# Side-chain changes in a minibinder against a fungal phosphatase

The starting design was a helical minibinder of 93 residues, modelled against a low molecular weight phosphotyrosine protein phosphatase from Ustilaginomycotina.

Target sequence: MSPEPINVLFCCLGNICRSPMAEAVFRHAVQKQRADDHFGVIDSCGTADYHEGEEPHSTTVKVCQENQVPINHIARAITRDDFYKFHYIFGMDTNNVKNLQRMQPKDSKAQVKLFSAFDDNATVMDPYYIGTSAFYTVFEQCQRYSRAFLDTLQRGSNAQL

Starting design: MDDEEFEREFEALIEELERDYRAAESREERARLFREYLERFAALHERYPEAAAGFVESVDQDAVFDRYDDNPPMFNAYLEILDMLKGLSRRRQ

A model of the two together, with the target as the first chain:
């Protein structure tokens, strides 16, 4: 038995496109793999605060719905408390990670990583100003990186010689 | 030249935003200001679209991070501005 559920936070700049999608896709992946009892809080936030209170971008919602991935989130900025509550804090791109590392208190043990850290270390580009096709690319990346993270955790918990 | 003029105007707008952010008293005021400035940066892109495209590709983002080490709101704003300019350049193709 895992002694403690793992809390996971996804972070991007605005918390309306990438990180709400990552949150939704990861939660869905956990449920589909029946790994729910290993995880506590799954959430998302932004490094900027100018979208606080907003629902996810309509295209983010549409892409999730088309793939039968439930999504329900209200944009919020990261807080100091998040660095103590969450075990993993994933940035979507390298600027997110650098910003998070700068914000992280010295005594926080949260693992701040790129979402793709357990796979190819690629960034998840912000689709907000690119167009609809970029949202589908983000969705596929979220699925891929969620799978890689879950595989890594399962391998660690199931490791035999 | 268009590159030099774009860069001059870009920097002037950034400095105006820095001053306005410093004077802003709330998150809501910063959000309102930022939306207004995004329109001004979009207009700058429209005047010099090729210079803007080149600029975005040439920006040293580590230097931007260092520039705003003590000013996270401006670092975040700068990144969003770069992302918008990049998106506008892609749409013009």
């Amino acid at each position: 038995m895992s002694p403690e559920p793992i809390n996971v936070l996804f972070c991007c700049l605005g918390n309306i496109c990438r990180s709400p999608m990552a949150e939704a896709v990861f939660r869905h992946a956990v449920q589909k793999q029946r790994a729910d009892d290993h995880f506590g809080v799954i959430d998302s936030c932004g490094t900027a605060d100018y979208h606080e209170g907003e629902e996810p971008h309509s295209t983010t919602v549409k892409v999730c719905q088309e793939n039968q991935v439930p999504i329900n989130h209200i944009a919020r900025a990261i807080t100091r408390d998040d660095f103590y509550k969450f075990h993993y804090i994933f940035g979507m791109d390298t600027n997110n990670v650098k910003n998070l590392q700068r914000m992280q208190p010295k005594d926080s043990k949260a693992q701040v990583k790129l979402f793709s850290a357990f796979d190819d270390n690629a960034t998840v580009m912000d689709p907000y100003y690119i167009g609809t096709s970029a949202f589908y690319t983000v969705f596929e990346q979220c699925q891929r990186y969620s799978r890689a993270f879950l595989d890594t955790l399962q391998r660690g918990s199931n490791a035999q010689l | 030249m268009d590159d030099e003029e774009f860069e001059r105007e870009f920097e002037a707008l950034i400095e105006e935003l820095e001053r306005d952010y410093r004077a802003a008293e709330s998150r809501e005021e910063r959000a309102r200001l930022f939306r207004e400035y995004l329109e001004r940066f979009a207009a700058l892109h429209e005047r010099y679209p090729e210079a803007a495209a080149g600029f975005v590709e040439s920006v040293d983002q580590d230097a931007v991070f260092d520039r705003y080490d003590d000013n996270p709101p401006m670092f975040n704003a700068y990144l969003e501005i770069l992302d918008m300019l990049k998106g506008l350049s892609r749409r013009r193709q």

Binder helix 2 lay against the target loop bearing Asp49, Tyr50 and Glu52. Helix 4 and the loop after it met a helical stretch of the target containing Asn95, Lys98 and Arg102. Binder helix 5 spanned both regions and also reached the target's loop residues Leu13, Asp126 and Tyr129.

All structures and outcomes described here were computed, not measured. Each step altered the best design so far, called the reference, which was replaced only when a variant ranked above it.

## Step 1: E80P

With E80P, binding was expected to decrease relative to the reference. Binder Glu80, on helix 5, had rested against target Leu13 and hydrogen-bonded to Tyr50 and Tyr129. The variant could not be placed reliably. Proline cannot make those bonds and may also have distorted the helix.

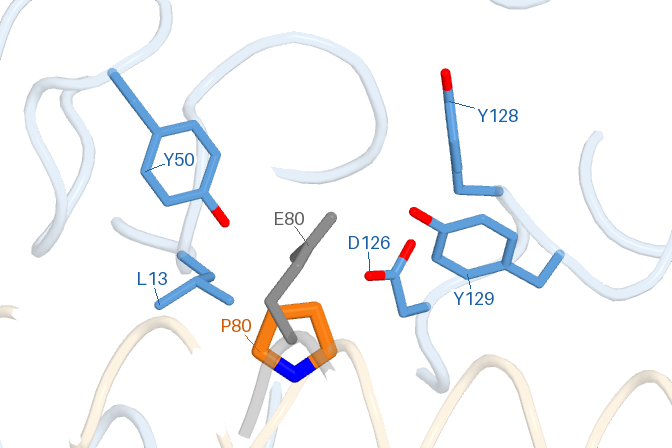
E80P near target Leu13, Tyr50, Asp126 and Tyr129, with the old side chain gray, the new one orange and target residues blue. Each close-up shows one of several predicted models, with close polar atoms joined by dashes; the description keeps to bonds found in a majority of the models.

## Step 2: M84V

According to the prediction, M84V bound far worse than the reference. Binder Met84 had leaned on target Tyr129, and the variant had no dependable binding geometry. Short, branched valine plausibly lacked the reach of methionine, and it is also less favorable in a helix.

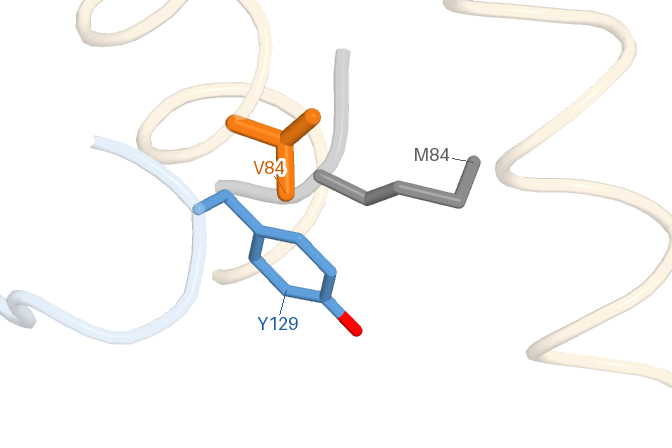
M84V beside target Tyr129.

## Step 3: P72A

P72A was predicted to make the binder neither tighter nor looser. Neither proline nor alanine at this helix 5 position kept a lasting contact with the target, which probably explains the indifference. Pro72 stayed.

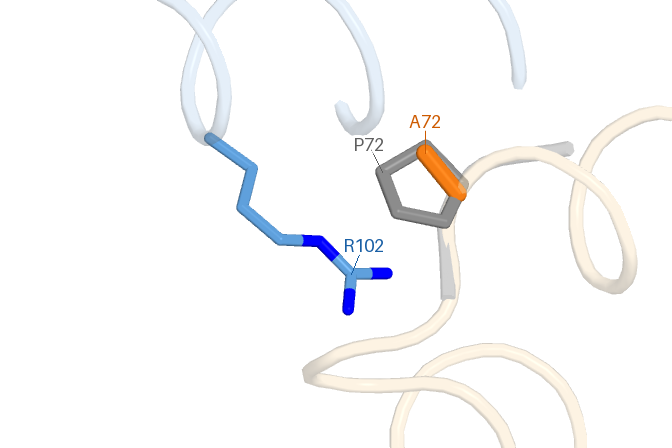
P72A shown with target Arg102.

## Step 4: E80W

With E80W included, the binder was expected to track the reference closely. Tryptophan lay against target Leu13, Gly14, Tyr50 and His51, kept the hydrogen bond to Tyr129 and removed a negative charge near Asp126. The backbone of binder Ala77 now bonded to target Tyr50, and binder Lys86 met target Met125.

However, binder Arg30 lost its salt bridge to target Asp49, and binder Ala31 left target Tyr50. Gains and losses apparently cancelled, and Glu80 was retained.

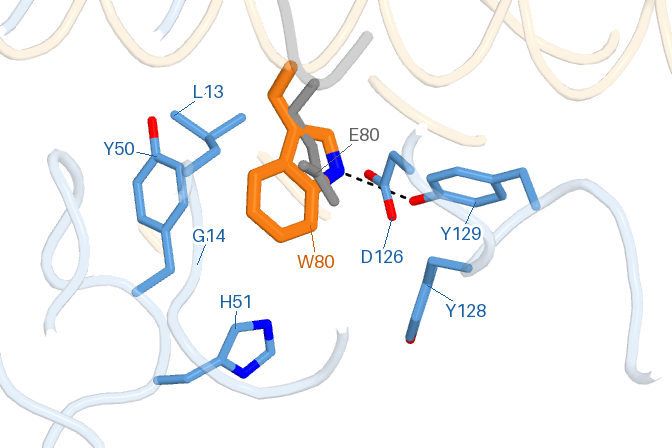
E80W among target Leu13, Gly14, Tyr50, His51 and Tyr129.

## Step 5: G87E

For G87E, the computed verdict was far worse. Binder Gly87 had only grazed target Tyr129, and the variant found no convincing placement. Glutamate may have crowded a spot where glycine let helix 5 approach the target closely.

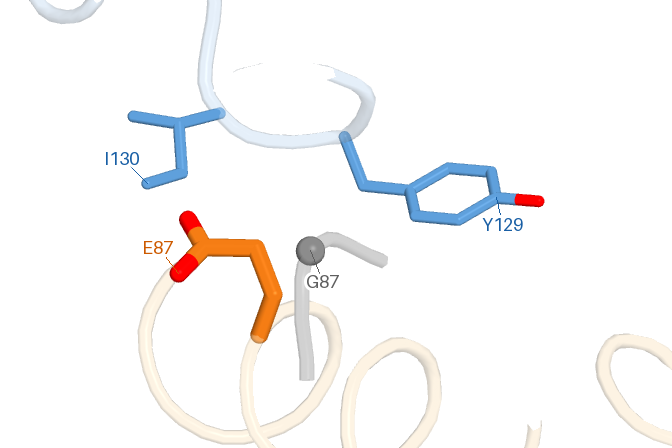
G87E near target Tyr129 and Ile130.

## Step 6: N76L

Once N76L was introduced, binding was expected to fall sharply. Binder Asn76 had nestled against target Leu13 and Ala48 while hydrogen-bonding to Asn99 and the Thr47 backbone. The variant's position was uncertain. Leucine is similar in size but has no side-chain amide, suggesting that the polar bonds mattered.

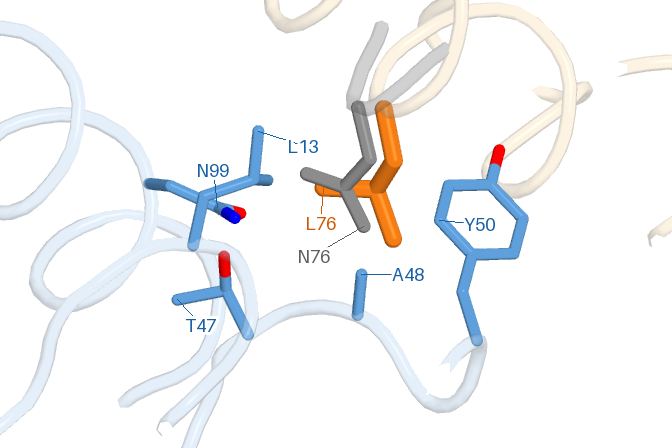
N76L among target Leu13, Thr47, Ala48 and Asn99.

## Step 7: R35Y+L79F

The prediction had R35Y+L79F binding worse than the reference. Binder Arg35 had brushed target Tyr50, and binder Leu79 had rested on target Asn95. No reliable complex emerged. Either new ring might have fitted poorly, and their effects could not be separated.

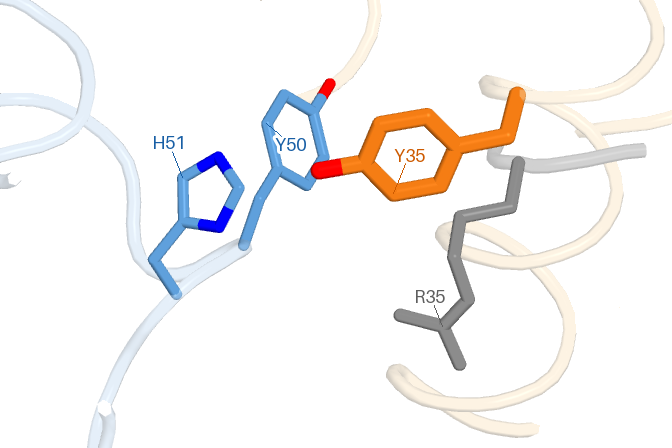
R35Y near target Tyr50 and His51.

## Step 8: D83N

D83N was predicted to make a tighter binder. Binder Asp83 had touched target Tyr129 but held its negative charge close to target Asp126. Neutral asparagine instead settled against Asp126 and hydrogen-bonded to it, probably turning repulsion into attraction with little difference in size. This variant became the reference.

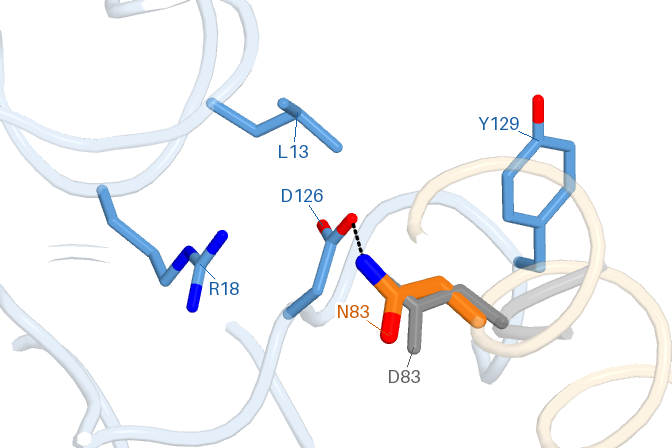
D83N with target Leu13, Arg18, Asp126 and Tyr129.

## Step 9: F34L

With F34L included, the binder was expected to outbind the reference by a wide margin. Both side chains pressed on target Tyr50 from helix 2, and binder Gln61 lost its hydrogen bond to target Asn95, so the contacts did not explain the gain. F34L was carried forward with D83N.

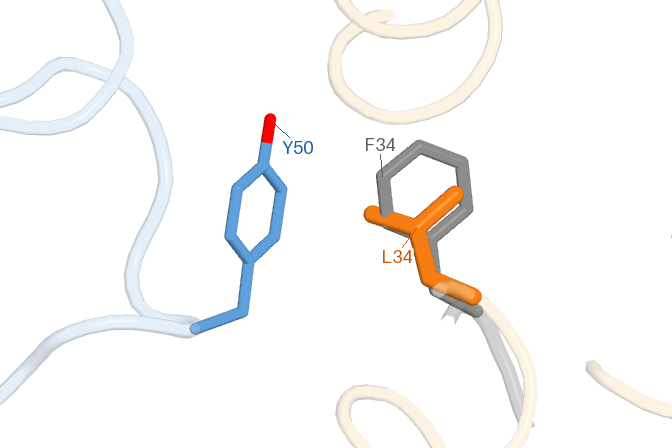
F34L beside target Tyr50.

## Step 10: N76L

For N76L on the updated reference, the computed verdict was again far worse. Leucine touched target Thr47 and Ala48 but gave up the Leu13 contact and the hydrogen bonds to Thr47 and Asn99. Binder Gln61 regained its bond to target Asn95, apparently too little compensation for the missing amide.

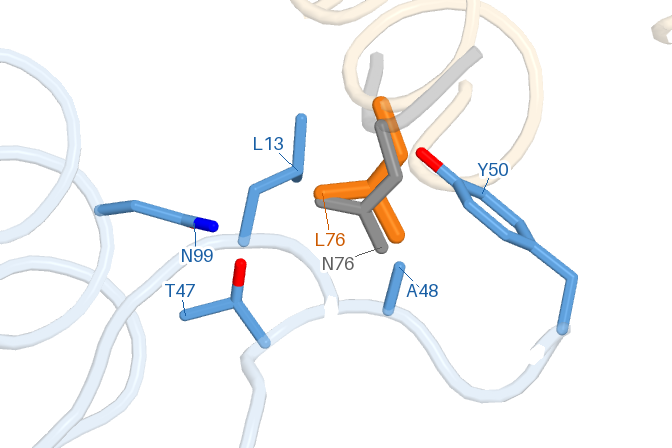
N76L with target Leu13, Thr47, Ala48, Tyr50 and Asn99.

## Step 11: L34I+G87S

With L34I+G87S, binding was expected to drop far below that of the reference. Binder Ile34 still met target Tyr50, while binder Ser87 lay against target Tyr129 and bonded to its backbone. Binder Arg27, Arg30 and Gln61 also gained contacts.

Yet binder Glu80 no longer packed against target Tyr50, and binder Asn83 parted from target Asp126. The binder may have shifted at the expense of more valuable interactions, although neither change could be blamed alone.

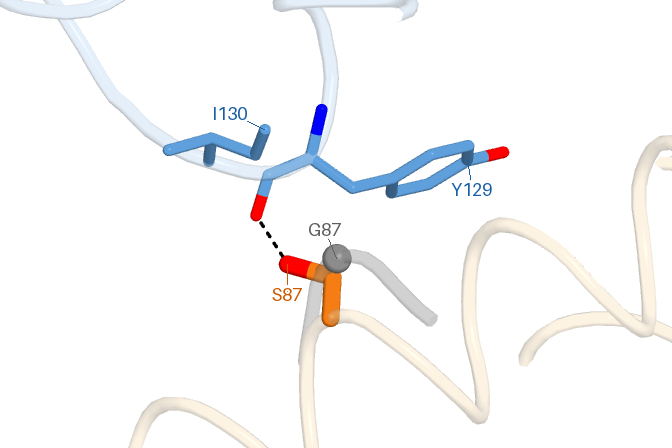
G87S near target Tyr129 and Ile130.

## Step 12: Q61D+F75L

According to the prediction, Q61D+F75L bound far better than the reference. Binder Asp61 sat against target Asn95, which glutamine had only skimmed. Binder Leu75 lightly touched target Asn99 and Arg102, whereas phenylalanine had rested on Asn99.

Binder Phe65 now extended its contacts to target Asn95 and Asn99, while binder Lys86 left target Met125. The smaller side chains perhaps let helix 4 seat more closely, but the credit belonged to the pair. Both entered the reference.

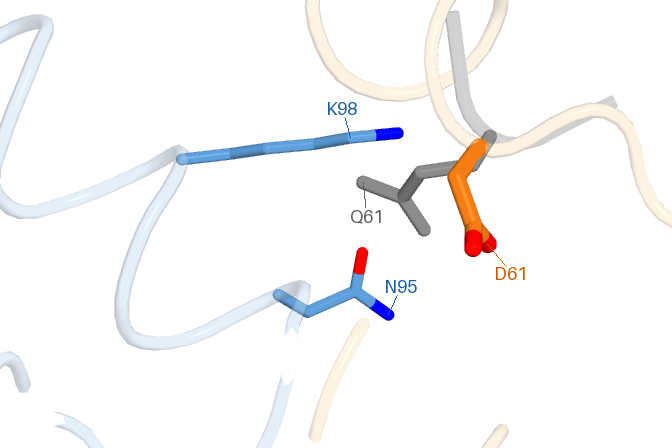
Q61D near target Asn95 and Lys98.

## Step 13: F65N

F65N was predicted to make a looser binder. Binder Phe65 had covered target Asn95, Lys98, Asn99 and Arg102, with a backbone hydrogen bond to Arg102. Asparagine only bonded to Asn95. Binder Asp61 gained a bond there too, but binder Asp69 lost its backbone bond to target Arg102. The new polar contacts seemingly could not replace the ring's broad surface.

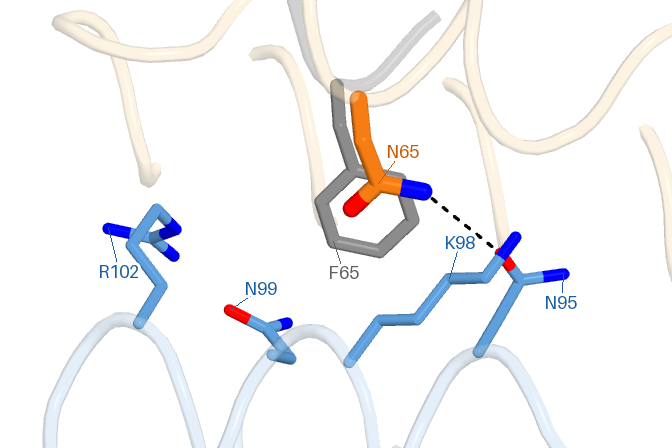
F65N with target Asn95, Lys98, Asn99 and Arg102.

## Step 14: L38A

Carrying L38A, the binder was expected to stay about level with the reference. Binder Leu38 had made only glancing contact with target Tyr129, and alanine made none that persisted, so there was probably little to lose. Leu38 was kept.

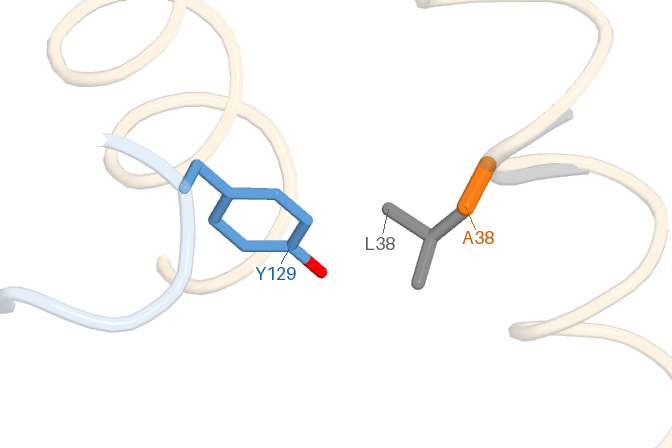
L38A shown with target Tyr129.

## Step 15: F65G+E80M

For F65G+E80M, the computed verdict was far worse. Binder Gly65 scarcely reached target Arg102, to which binder Asp69 again lost its backbone bond. Binder Met80 stayed against target Leu13 and Tyr50 but lacked the hydrogen bonds to Tyr50 and Tyr129. Both patches may have suffered, in unknown proportions.

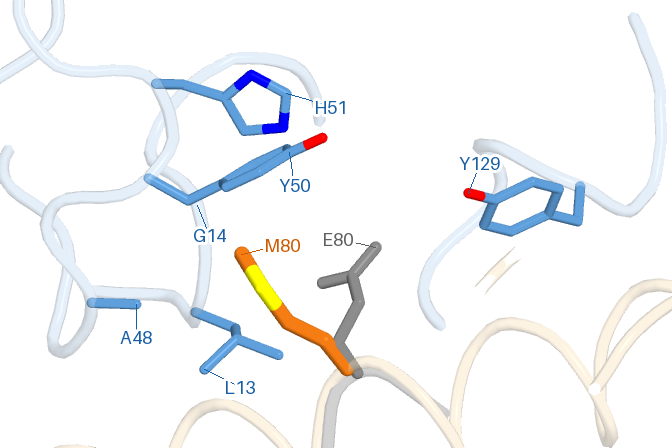
E80M among target Leu13, Tyr50, His51 and Tyr129.

## Step 16: D61K+F65T

Once D61K+F65T was introduced, binding was expected to decrease greatly. Binder Lys61 still touched target Asn95, but binder Thr65 reached only target Arg102. Binder Asp69 lost its backbone bond to that arginine, while binder Lys86 regained target Met125. Losing the ring, adding positive charge near target Lys98, or both could have been responsible.

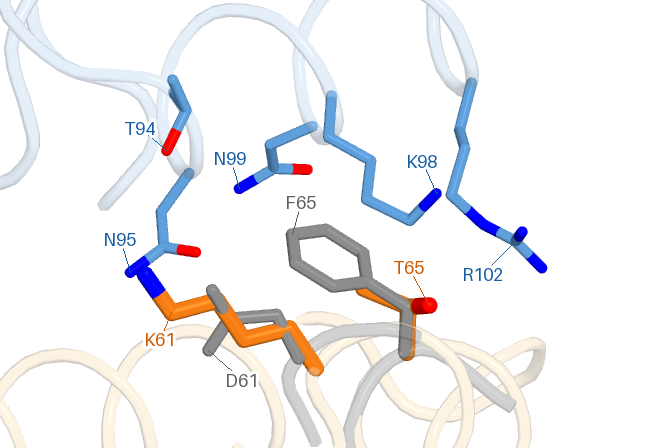
D61K+F65T with target Asn95, Lys98, Asn99 and Arg102.

## Step 17: M84W

The prediction had M84W binding far worse than the reference. Tryptophan preserved the contact with target Tyr129, and binder Arg91 gained a hydrogen bond to that residue's backbone, so the contacts left the loss unexplained. Together with M84V, the result suggested a preference for a slender, flexible side chain.

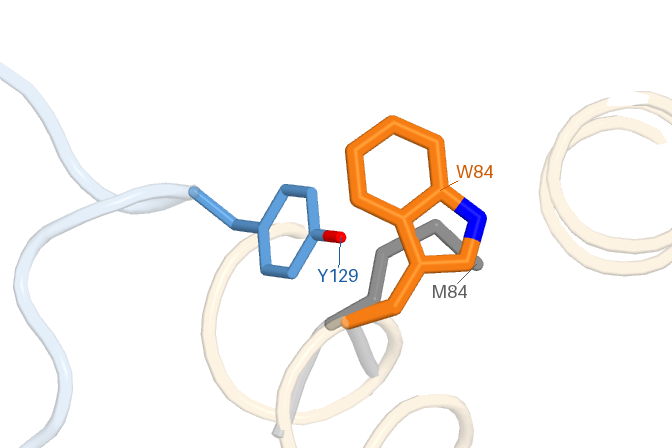
M84W beside target Tyr129.

## The final design and the target's preferences

The best design was the variant from step 12, carrying F34L+Q61D+F75L+D83N. It was predicted to bind far better than the start, with a confidently modelled interface.

Final sequence: MDDEEFEREFEALIEELERDYRAAESREERARLLREYLERFAALHERYPEAAAGFVESVDDDAVFDRYDDNPPMLNAYLEILNMLKGLSRRRQ

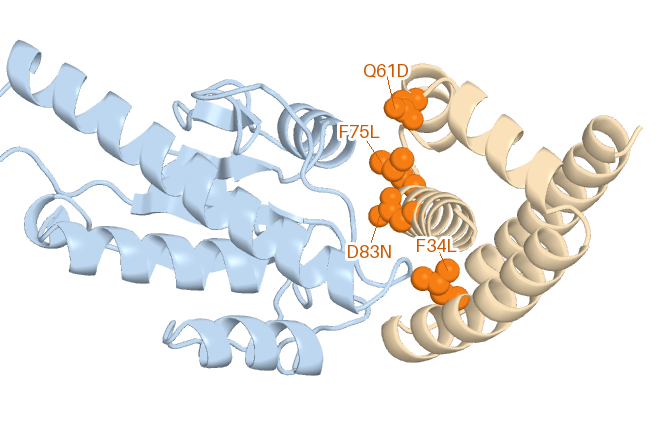
The whole final complex, with the target pale blue, the binder pale orange and the side chains of F34L+Q61D+F75L+D83N as orange spheres.

On binder helix 5, the predictions favored an amide at position 76 to bond with target Thr47 and Asn99, neutral Asn83 opposite target Asp126, and flexible Met84 against target Tyr129. Position 80 accepted glutamate or tryptophan, both of which packed against target Leu13 and Tyr50 and bonded to Tyr129. On helix 2, leucine at position 34 suited target Tyr50 better than phenylalanine. On helix 4, the predictions favored the broad ring of Phe65 across the target's helical patch, accompanied by the smaller pair of binder Asp61 and, on helix 5, Leu75. Peripheral binder positions 38 and 72 tolerated alanine.

The predictions argued against leucine at binder position 76, proline at 80, negative charge at 83, valine or tryptophan at 84, and small replacements for Phe65. Gly87 appeared safest left alone, although serine was tried there only alongside another change.